Side chains of a minibinder against a TfoX N-terminal domain

A phenylalanine sits on a loop of the target, in a site rich in methionines and bordered by charged side chains. The target is a TfoX N-terminal domain-containing protein from Actinomycetes, and the design is an 88-residue minibinder.

Target sequence: MNARDELVERLREHLAEEPVTREISMFGGRALMVNEKMAVCALKDGDLLVRVDAGEHDDLLRRPGAEQAEMGAGREMGPGWIAVAGESIGRDEELVFWLEKALEYNRAVTRT

Starting binder: KKRRRREARRRIRRFIRRLVAKNPRYLNAIEEALEVFLMPYYRAGGLIDEDNDEEYEIDVDGESLTYTPAEGRLFLEELKAEKRRLAQ

Here is the predicted structure of the unmutated complex.
């Protein structure tokens, strides 16, 4: 089992209590959607892609393992998209922190 | 060659309409994913070209479609067309 699939299993476990989740495989990654809006994606290399509130983007980038998300070299995805190194989320509390940030954004944009 | 693009468009259209028959809300999720992953490549001219035969699978609610990165533009075109049709 590769690092991406291992991360997907962890994400499923932590998202089991969320209503209306769906998974879409695309471009080698596995996106997990809540209410038809992307919350997180397990990337091909085992890194985690998260969507967070754009106002928190700069602060969250300061955390260990966090980088501006890119789609291919030098192609930034914009404010609110953060790639988190897989080695920085080996413990569940680290993963849960990022999941909570992604779910905060997701709930804010899907409640309306 | 051009035949491949026409056949890809037909496969994509069928996939989309089968999903709409199940739940039209799937189009929003798929469009979101495509916009997130695909548009930076189009804008920058990245890995998406006609010669890239790498196949990716999209799987939603038991419906699946295999496509190449180059076919991603066709996918977006068909999604937008179907959303316009449903908005009438």

That phenylalanine is target F27. The binder meets it and the nearby methionines mainly with helix 2, while binder strand 1 lies beside the target strand carrying I24, S25 and M26. Every structure and outcome here comes from computer prediction, with nothing measured at the bench. Each candidate is made from, and compared with, the current lead, meaning the best design so far.

1. Q: What does D59E, which lengthens an acidic side chain on binder strand 1, do to the starting design? A: The modelled interaction gets stronger. D59 only grazes target E23, I24 and S25, whereas E59 makes a backbone-to-backbone hydrogen bond with target S25 and a salt bridge with target R30. Binder A29 also gains contact with target M33. Glutamate generally suits a strand better than aspartate, so better backbone pairing is a plausible cause. This candidate becomes the current lead.

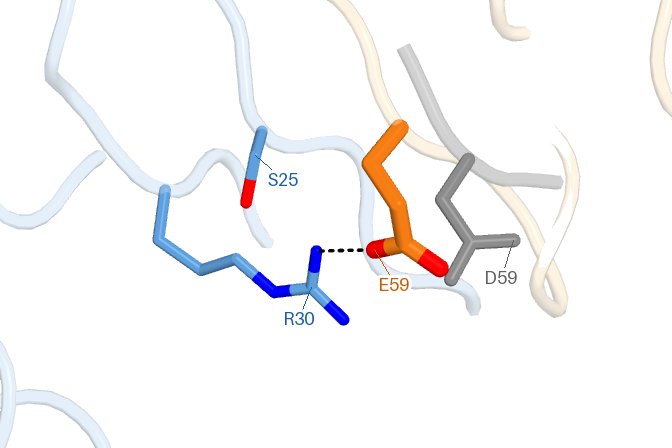
Binder mutation D59E beside target S25 and R30, with the old side chain in gray, the new one in orange and target residues in blue. Here and below, any dashes link polar atoms that lie close in one sampled model; some don't hold up in repeat predictions, and the text doesn't count them.

2. Q: How does an aromatic ring fare in place of an acid on helix 2, with E32Y? A: It brings a predicted loss. Binder E32 rests against target M33 and K37 and forms salt bridges with K37 and R51. Tyrosine touches target K37 and M38 but has no charge to offer, and binder F37 loses contact with target M38 and M71. This basic patch seems to prefer an acid, and E32 stays.

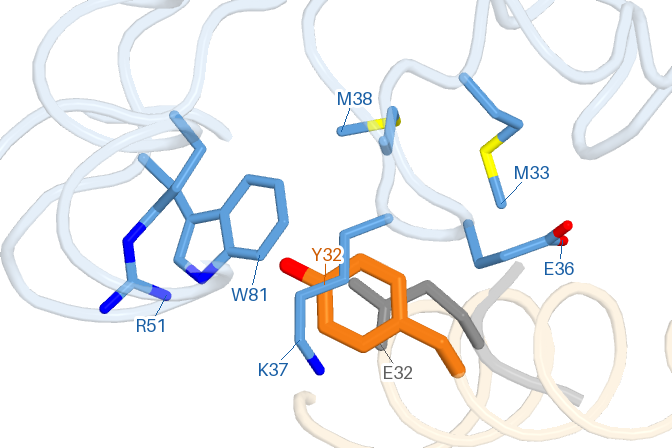
E32Y with target M33, K37, M38 and R51 among the surrounding residues.

3. Q: What happens when V36L adds a carbon to a nonpolar side chain on helix 2? A: The modelled interaction weakens. Leucine meets the same target residues as valine, M38 and W81, while neighbouring binder F37 loses its contact with target M38. The longer side chain may disturb the packing around it without reaching anything new. The current lead keeps V36.

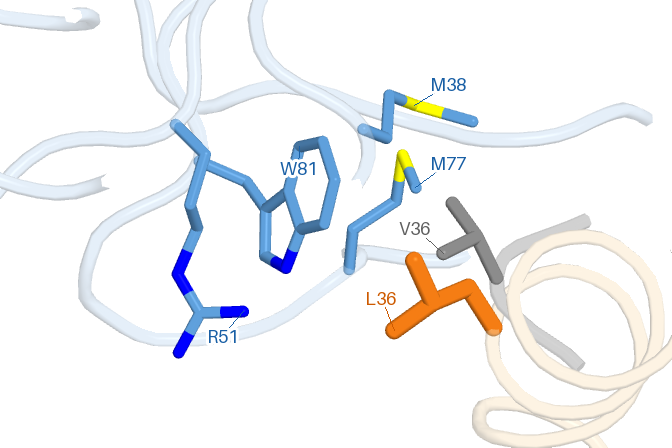
V36L shown with target M38, R51, M77 and W81.

4. Q: Suppose proline goes into strand 1, as E59P. What follows? A: A large predicted loss follows. Binder E59 pairs with the backbone of target S25 and bridges to target R30; with proline, the binder cannot be placed reliably, so there are no new contacts to read. Proline lacks an amide hydrogen and restricts the backbone, either of which could spoil strand pairing. The mutation is dropped.

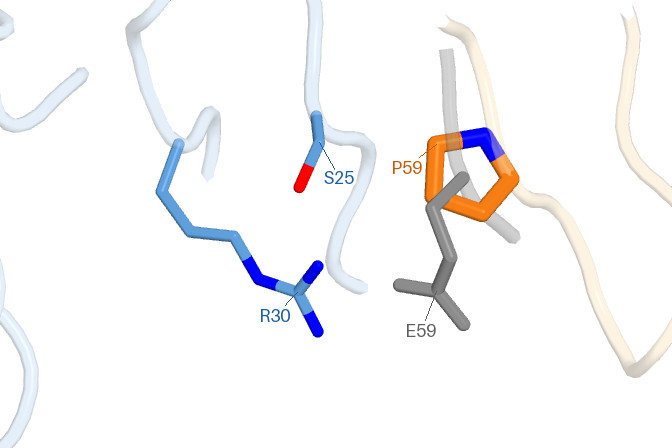
E59P next to target S25 and R30.

5. Q: And methionine at the same position, E59M? A: The modelled interaction gets weaker. M59 only brushes target E23, and both the backbone hydrogen bond to target S25 and the salt bridge to target R30 disappear. Methionine can form backbone bonds, so the strand may be sitting differently. Since the contacts vanish together, this candidate cannot tell us which matters more. E59 remains.

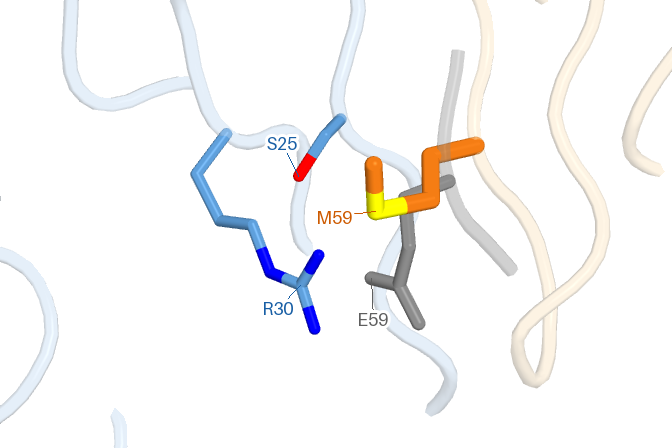
E59M in relation to target S25 and R30.

6. Q: What comes of I30K, which puts a positive charge on helix 2? A: The predicted loss is large. Binder I30 makes only glancing contact with target I24, yet the lysine variant yields no dependable model of the complex. So light a contact does not explain the result. Perhaps isoleucine supports the binder's own packing, in a place poorly suited to a charge. The current lead is unchanged.

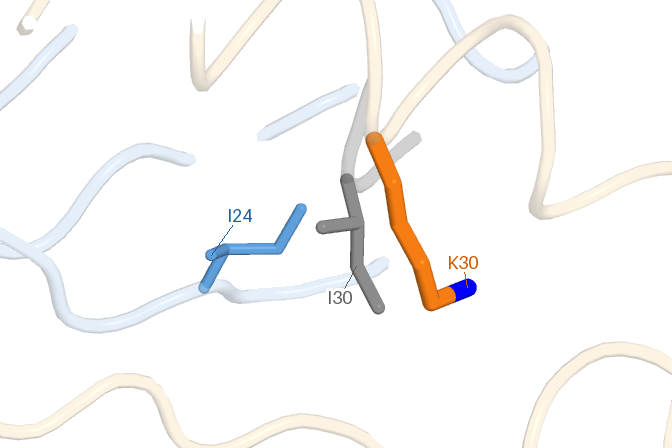
I30K alongside target I24.

7. Q: What if that position stays nonpolar and takes a ring, with I30F? A: The result is a predicted loss. Where isoleucine skims target I24, phenylalanine lies against target M26. Binder F37 gains target C41, binder L38 gains target F27, and binder E54 forms a salt bridge with target K44. However, binder A29, P40 and I58 lose target M33, R75 and I24, respectively. The ring appears to shift the interface, giving up more than it gains. I30 is retained.

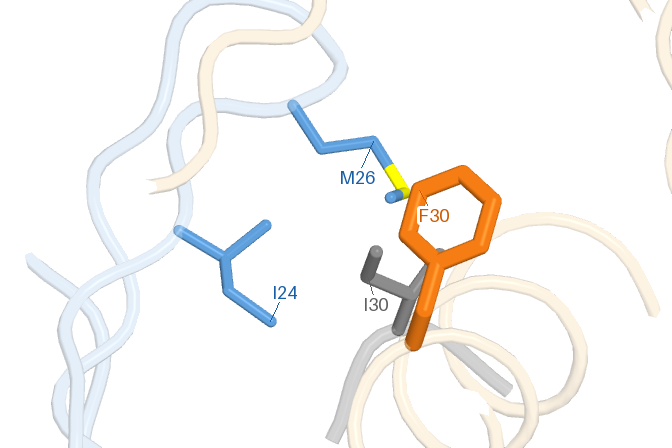
I30F with target I24 and M26.

8. Q: How does the design respond to E32D, which keeps the charge and shortens the side chain? A: It shows a predicted gain. Aspartate preserves the packing against target M33 and K37 and the salt bridges to K37 and R51, and adds a hydrogen bond to the backbone of target M38. Binder A29 also picks up target E36. The shorter acid seems to hold its carboxylate where it can serve both the charges and the backbone. D32 joins the current lead.

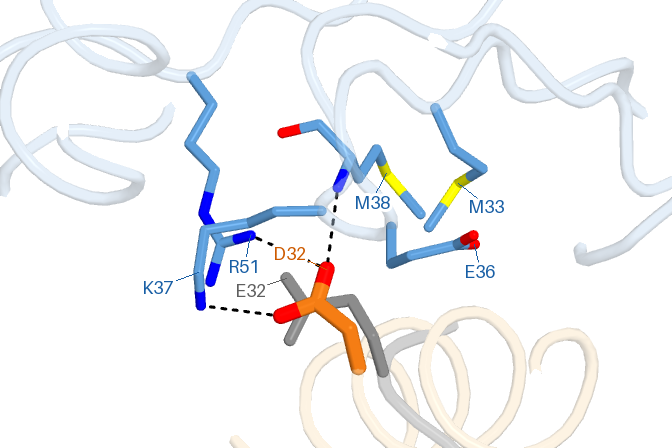
E32D amid target M33, E36, K37, M38 and R51.

9. Q: What is the effect of R25H, which swaps a positive side chain on helix 2 for a mostly neutral one? A: The modelled interaction stays about the same. Binder R25 lies near the like charge of target R22, while histidine only lightly touches target R22 and E36. Any repulsion relieved may be small, since flexible, exposed charges are screened by water. The current lead keeps R25.

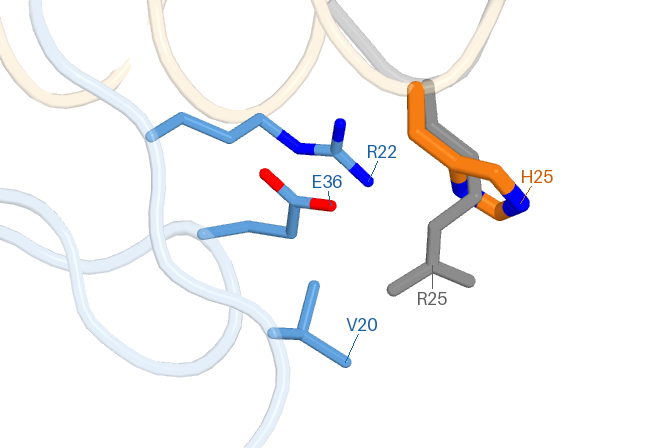
R25H near target V20, R22 and E36.

10. Q: On strand 1, what does I58M do by trading a branched side chain for a flexible one? A: It makes little predicted difference. Isoleucine contacts target I24 and M26; methionine keeps only I24, and binder L34 also loses target M26. Those particular contacts with M26 appear dispensable, at least with a pliable nonpolar residue here. I58 stays in place.

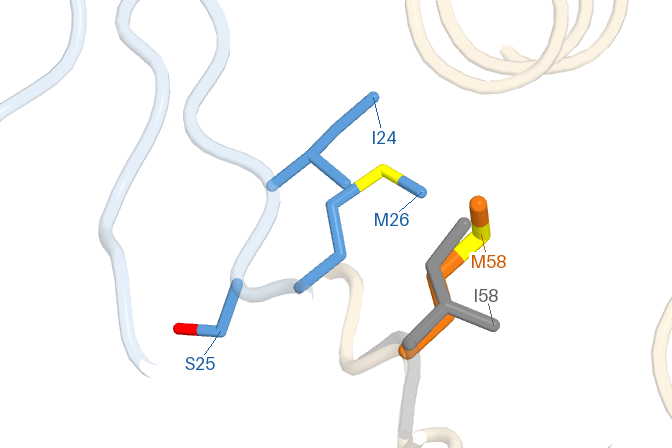
I58M beside target I24, S25 and M26.

11. Q: What about the opposite exchange on helix 2, M39I? A: The modelled interaction strengthens. Both side chains sit against target M77 and W81, so the contacts alone do not explain the difference. Isoleucine has fewer conformations than methionine and may give up less freedom when it settles on this nonpolar patch. I39 is carried forward.

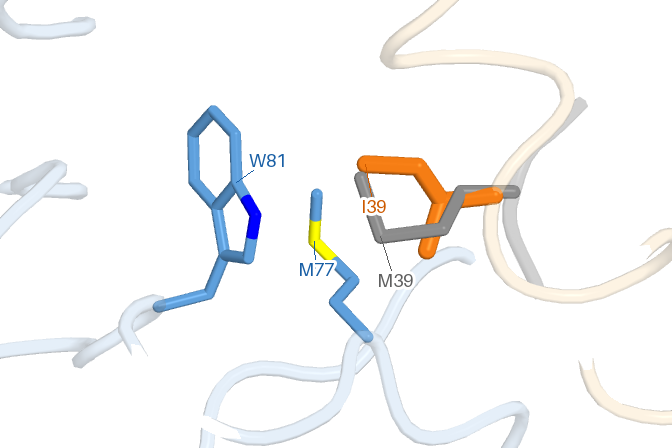
M39I with target M77 and W81.

12. Q: Where does A33L, which enlarges a small side chain on helix 2, leave the design? A: The modelled interaction gets much weaker. Alanine touches target M26, while leucine reaches target I24, M26, A31, M33 and M38, and binder Y56 gains target F27. Yet binder V36 loses target F27 and M38. Leucine probably acts as a wedge, touching more residues while keeping the helix from seating closely. The current lead retains A33.

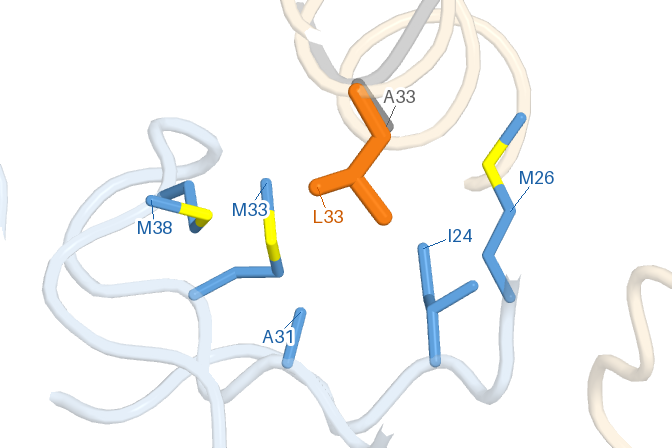
A33L among target I24, M26, A31, M33 and M38.

13. Q: How does V36L behave now that the current lead carries D32 and I39? A: Here it gives a large predicted loss. Valine in this setting contacts target F27, M38 and W81, and leucine keeps M38 and W81 but not F27. Binder R43 also loses target M77, although binder Y56 gains target F27. Leucine's predicted cost in both backgrounds suggests a space that fits the more compact valine, which stays.

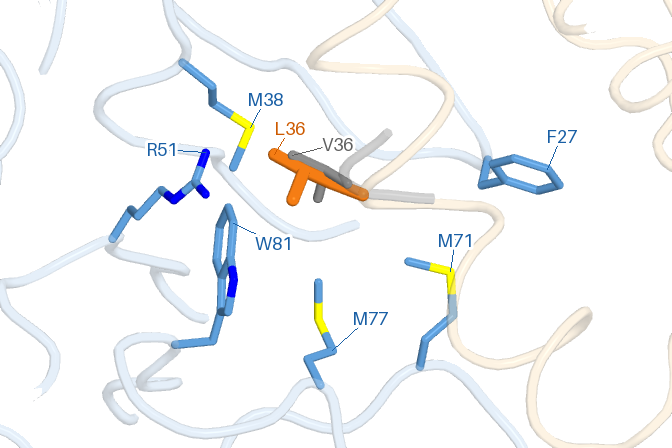
V36L surrounded by target F27, M38, R51, M71, M77 and W81.

14. Q: What does the same substitution do on strand 1, as V60L? A: It produces a predicted gain. Valine and leucine both lean on target I24, and the only contact change is that binder F37 loses target M26, which offers no clear explanation. Leucine's extra reach may cover I24 more snugly. L60 becomes part of the current lead.

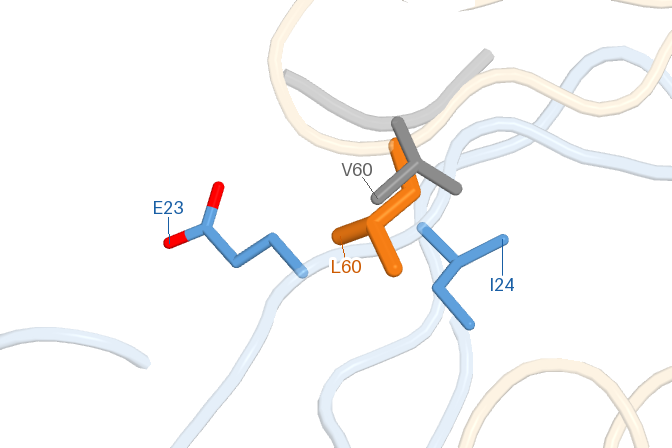
V60L next to target E23 and I24.

15. Q: What happens when E59A trims the strand 1 glutamate to a methyl group? A: The modelled interaction is essentially unchanged. Alanine loses the salt bridge to target R30 but keeps the backbone hydrogen bond with target S25. That bond is absent with aspartate and methionine, suggesting that pairing matters more than charge here. Some compensation is possible, because binder R25 gains a salt bridge to target E36, though it also nears the positive target R22. The current lead keeps E59.

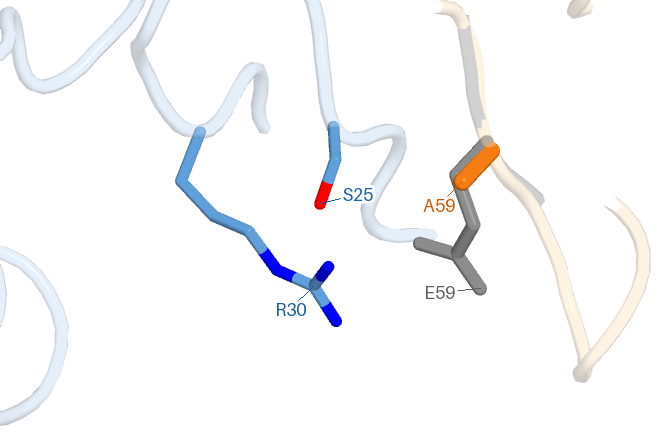
E59A alongside target S25 and R30.

16. Q: How does an aromatic side chain fare next door, with I58F? A: The modelled interaction becomes far weaker. Like isoleucine, phenylalanine contacts target I24 and M26, but helix 2 changes partners. Binder R25 gains target E36 and binder F37 gains target M26 and M38, while binder V36 loses target F27 and binder I39 loses target M77 and W81. The rigid ring may push the helix away from its preferred seat. The candidate is set aside.

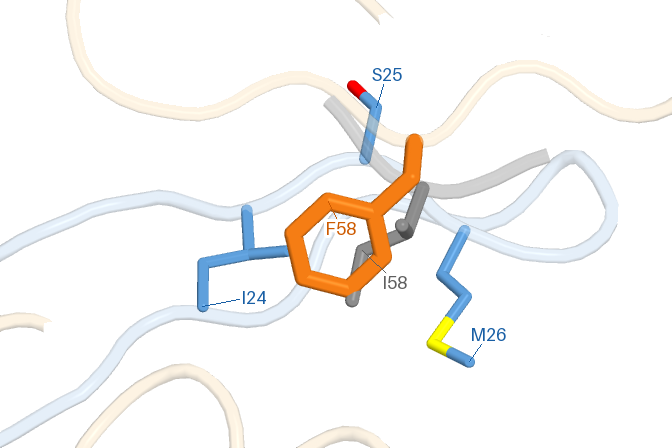
I58F shown with target I24, S25 and M26.

17. Q: What comes of L79V, which shortens a nonpolar side chain on binder helix 3? A: There is a predicted gain. Neither leucine nor valine makes a consistent contact with the target, so the interface does not account for it. An indirect effect through the binder's own packing is possible. V79 enters the current lead.

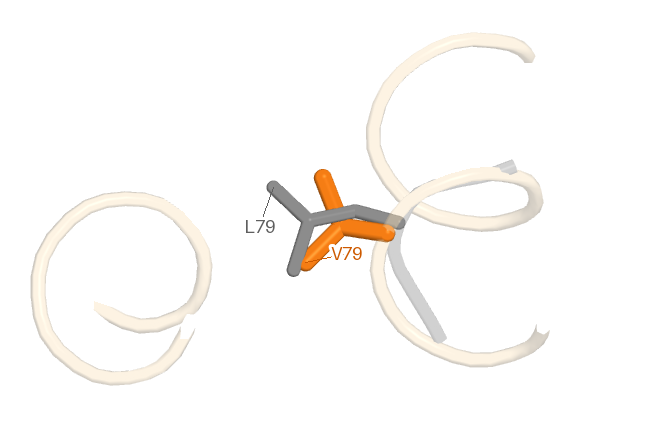
L79V on the binder, with no target residue near enough to be drawn.

The best design of the series combines E32D, M39I, D59E, V60L and L79V. Its modelled interaction is far stronger than that of the start, and its interface is predicted with confidence.

Final binder: KKRRRREARRRIRRFIRRLVAKNPRYLNAIEDALEVFLIPYYRAGGLIDEDNDEEYEIELDGESLTYTPAEGRLFLEEVKAEKRRLAQ

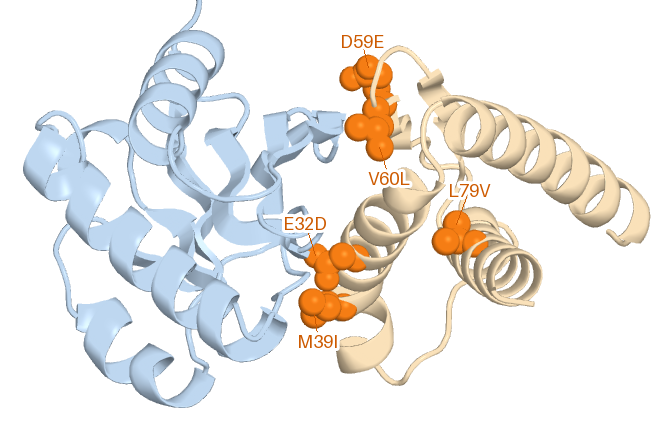
The whole final complex, with the target in pale blue, the binder in pale orange and side chains that differ from the start as orange spheres.

What, then, does this target want from a binder? The predictions favor a closely seated, largely nonpolar helix face with a short acid beside it. Binder D32 meets target K37, R51 and the backbone of M38. Small binder A33 lies over target M26, compact binder V36 fits against target F27, M38 and W81, and branched binder I39 covers target M77 and W81. Binder F37, P40 and R43 extend the contact across the target's loops, though no candidate tests them.

Along the binder strand, the predictions favor backbone pairing between position 59 and target S25, which glutamate and alanine both support. On either side, they favor nonpolar side chains against target I24: isoleucine or methionine at binder position 58, and leucine at 60. They disfavor proline or methionine at 59, leucine at 33 or 36, lysine at 30, and the aromatic rings tried at 30, 32 and 58. In these models, a side chain that preserves its neighbours' fit tends to do better than one that simply touches more of the target.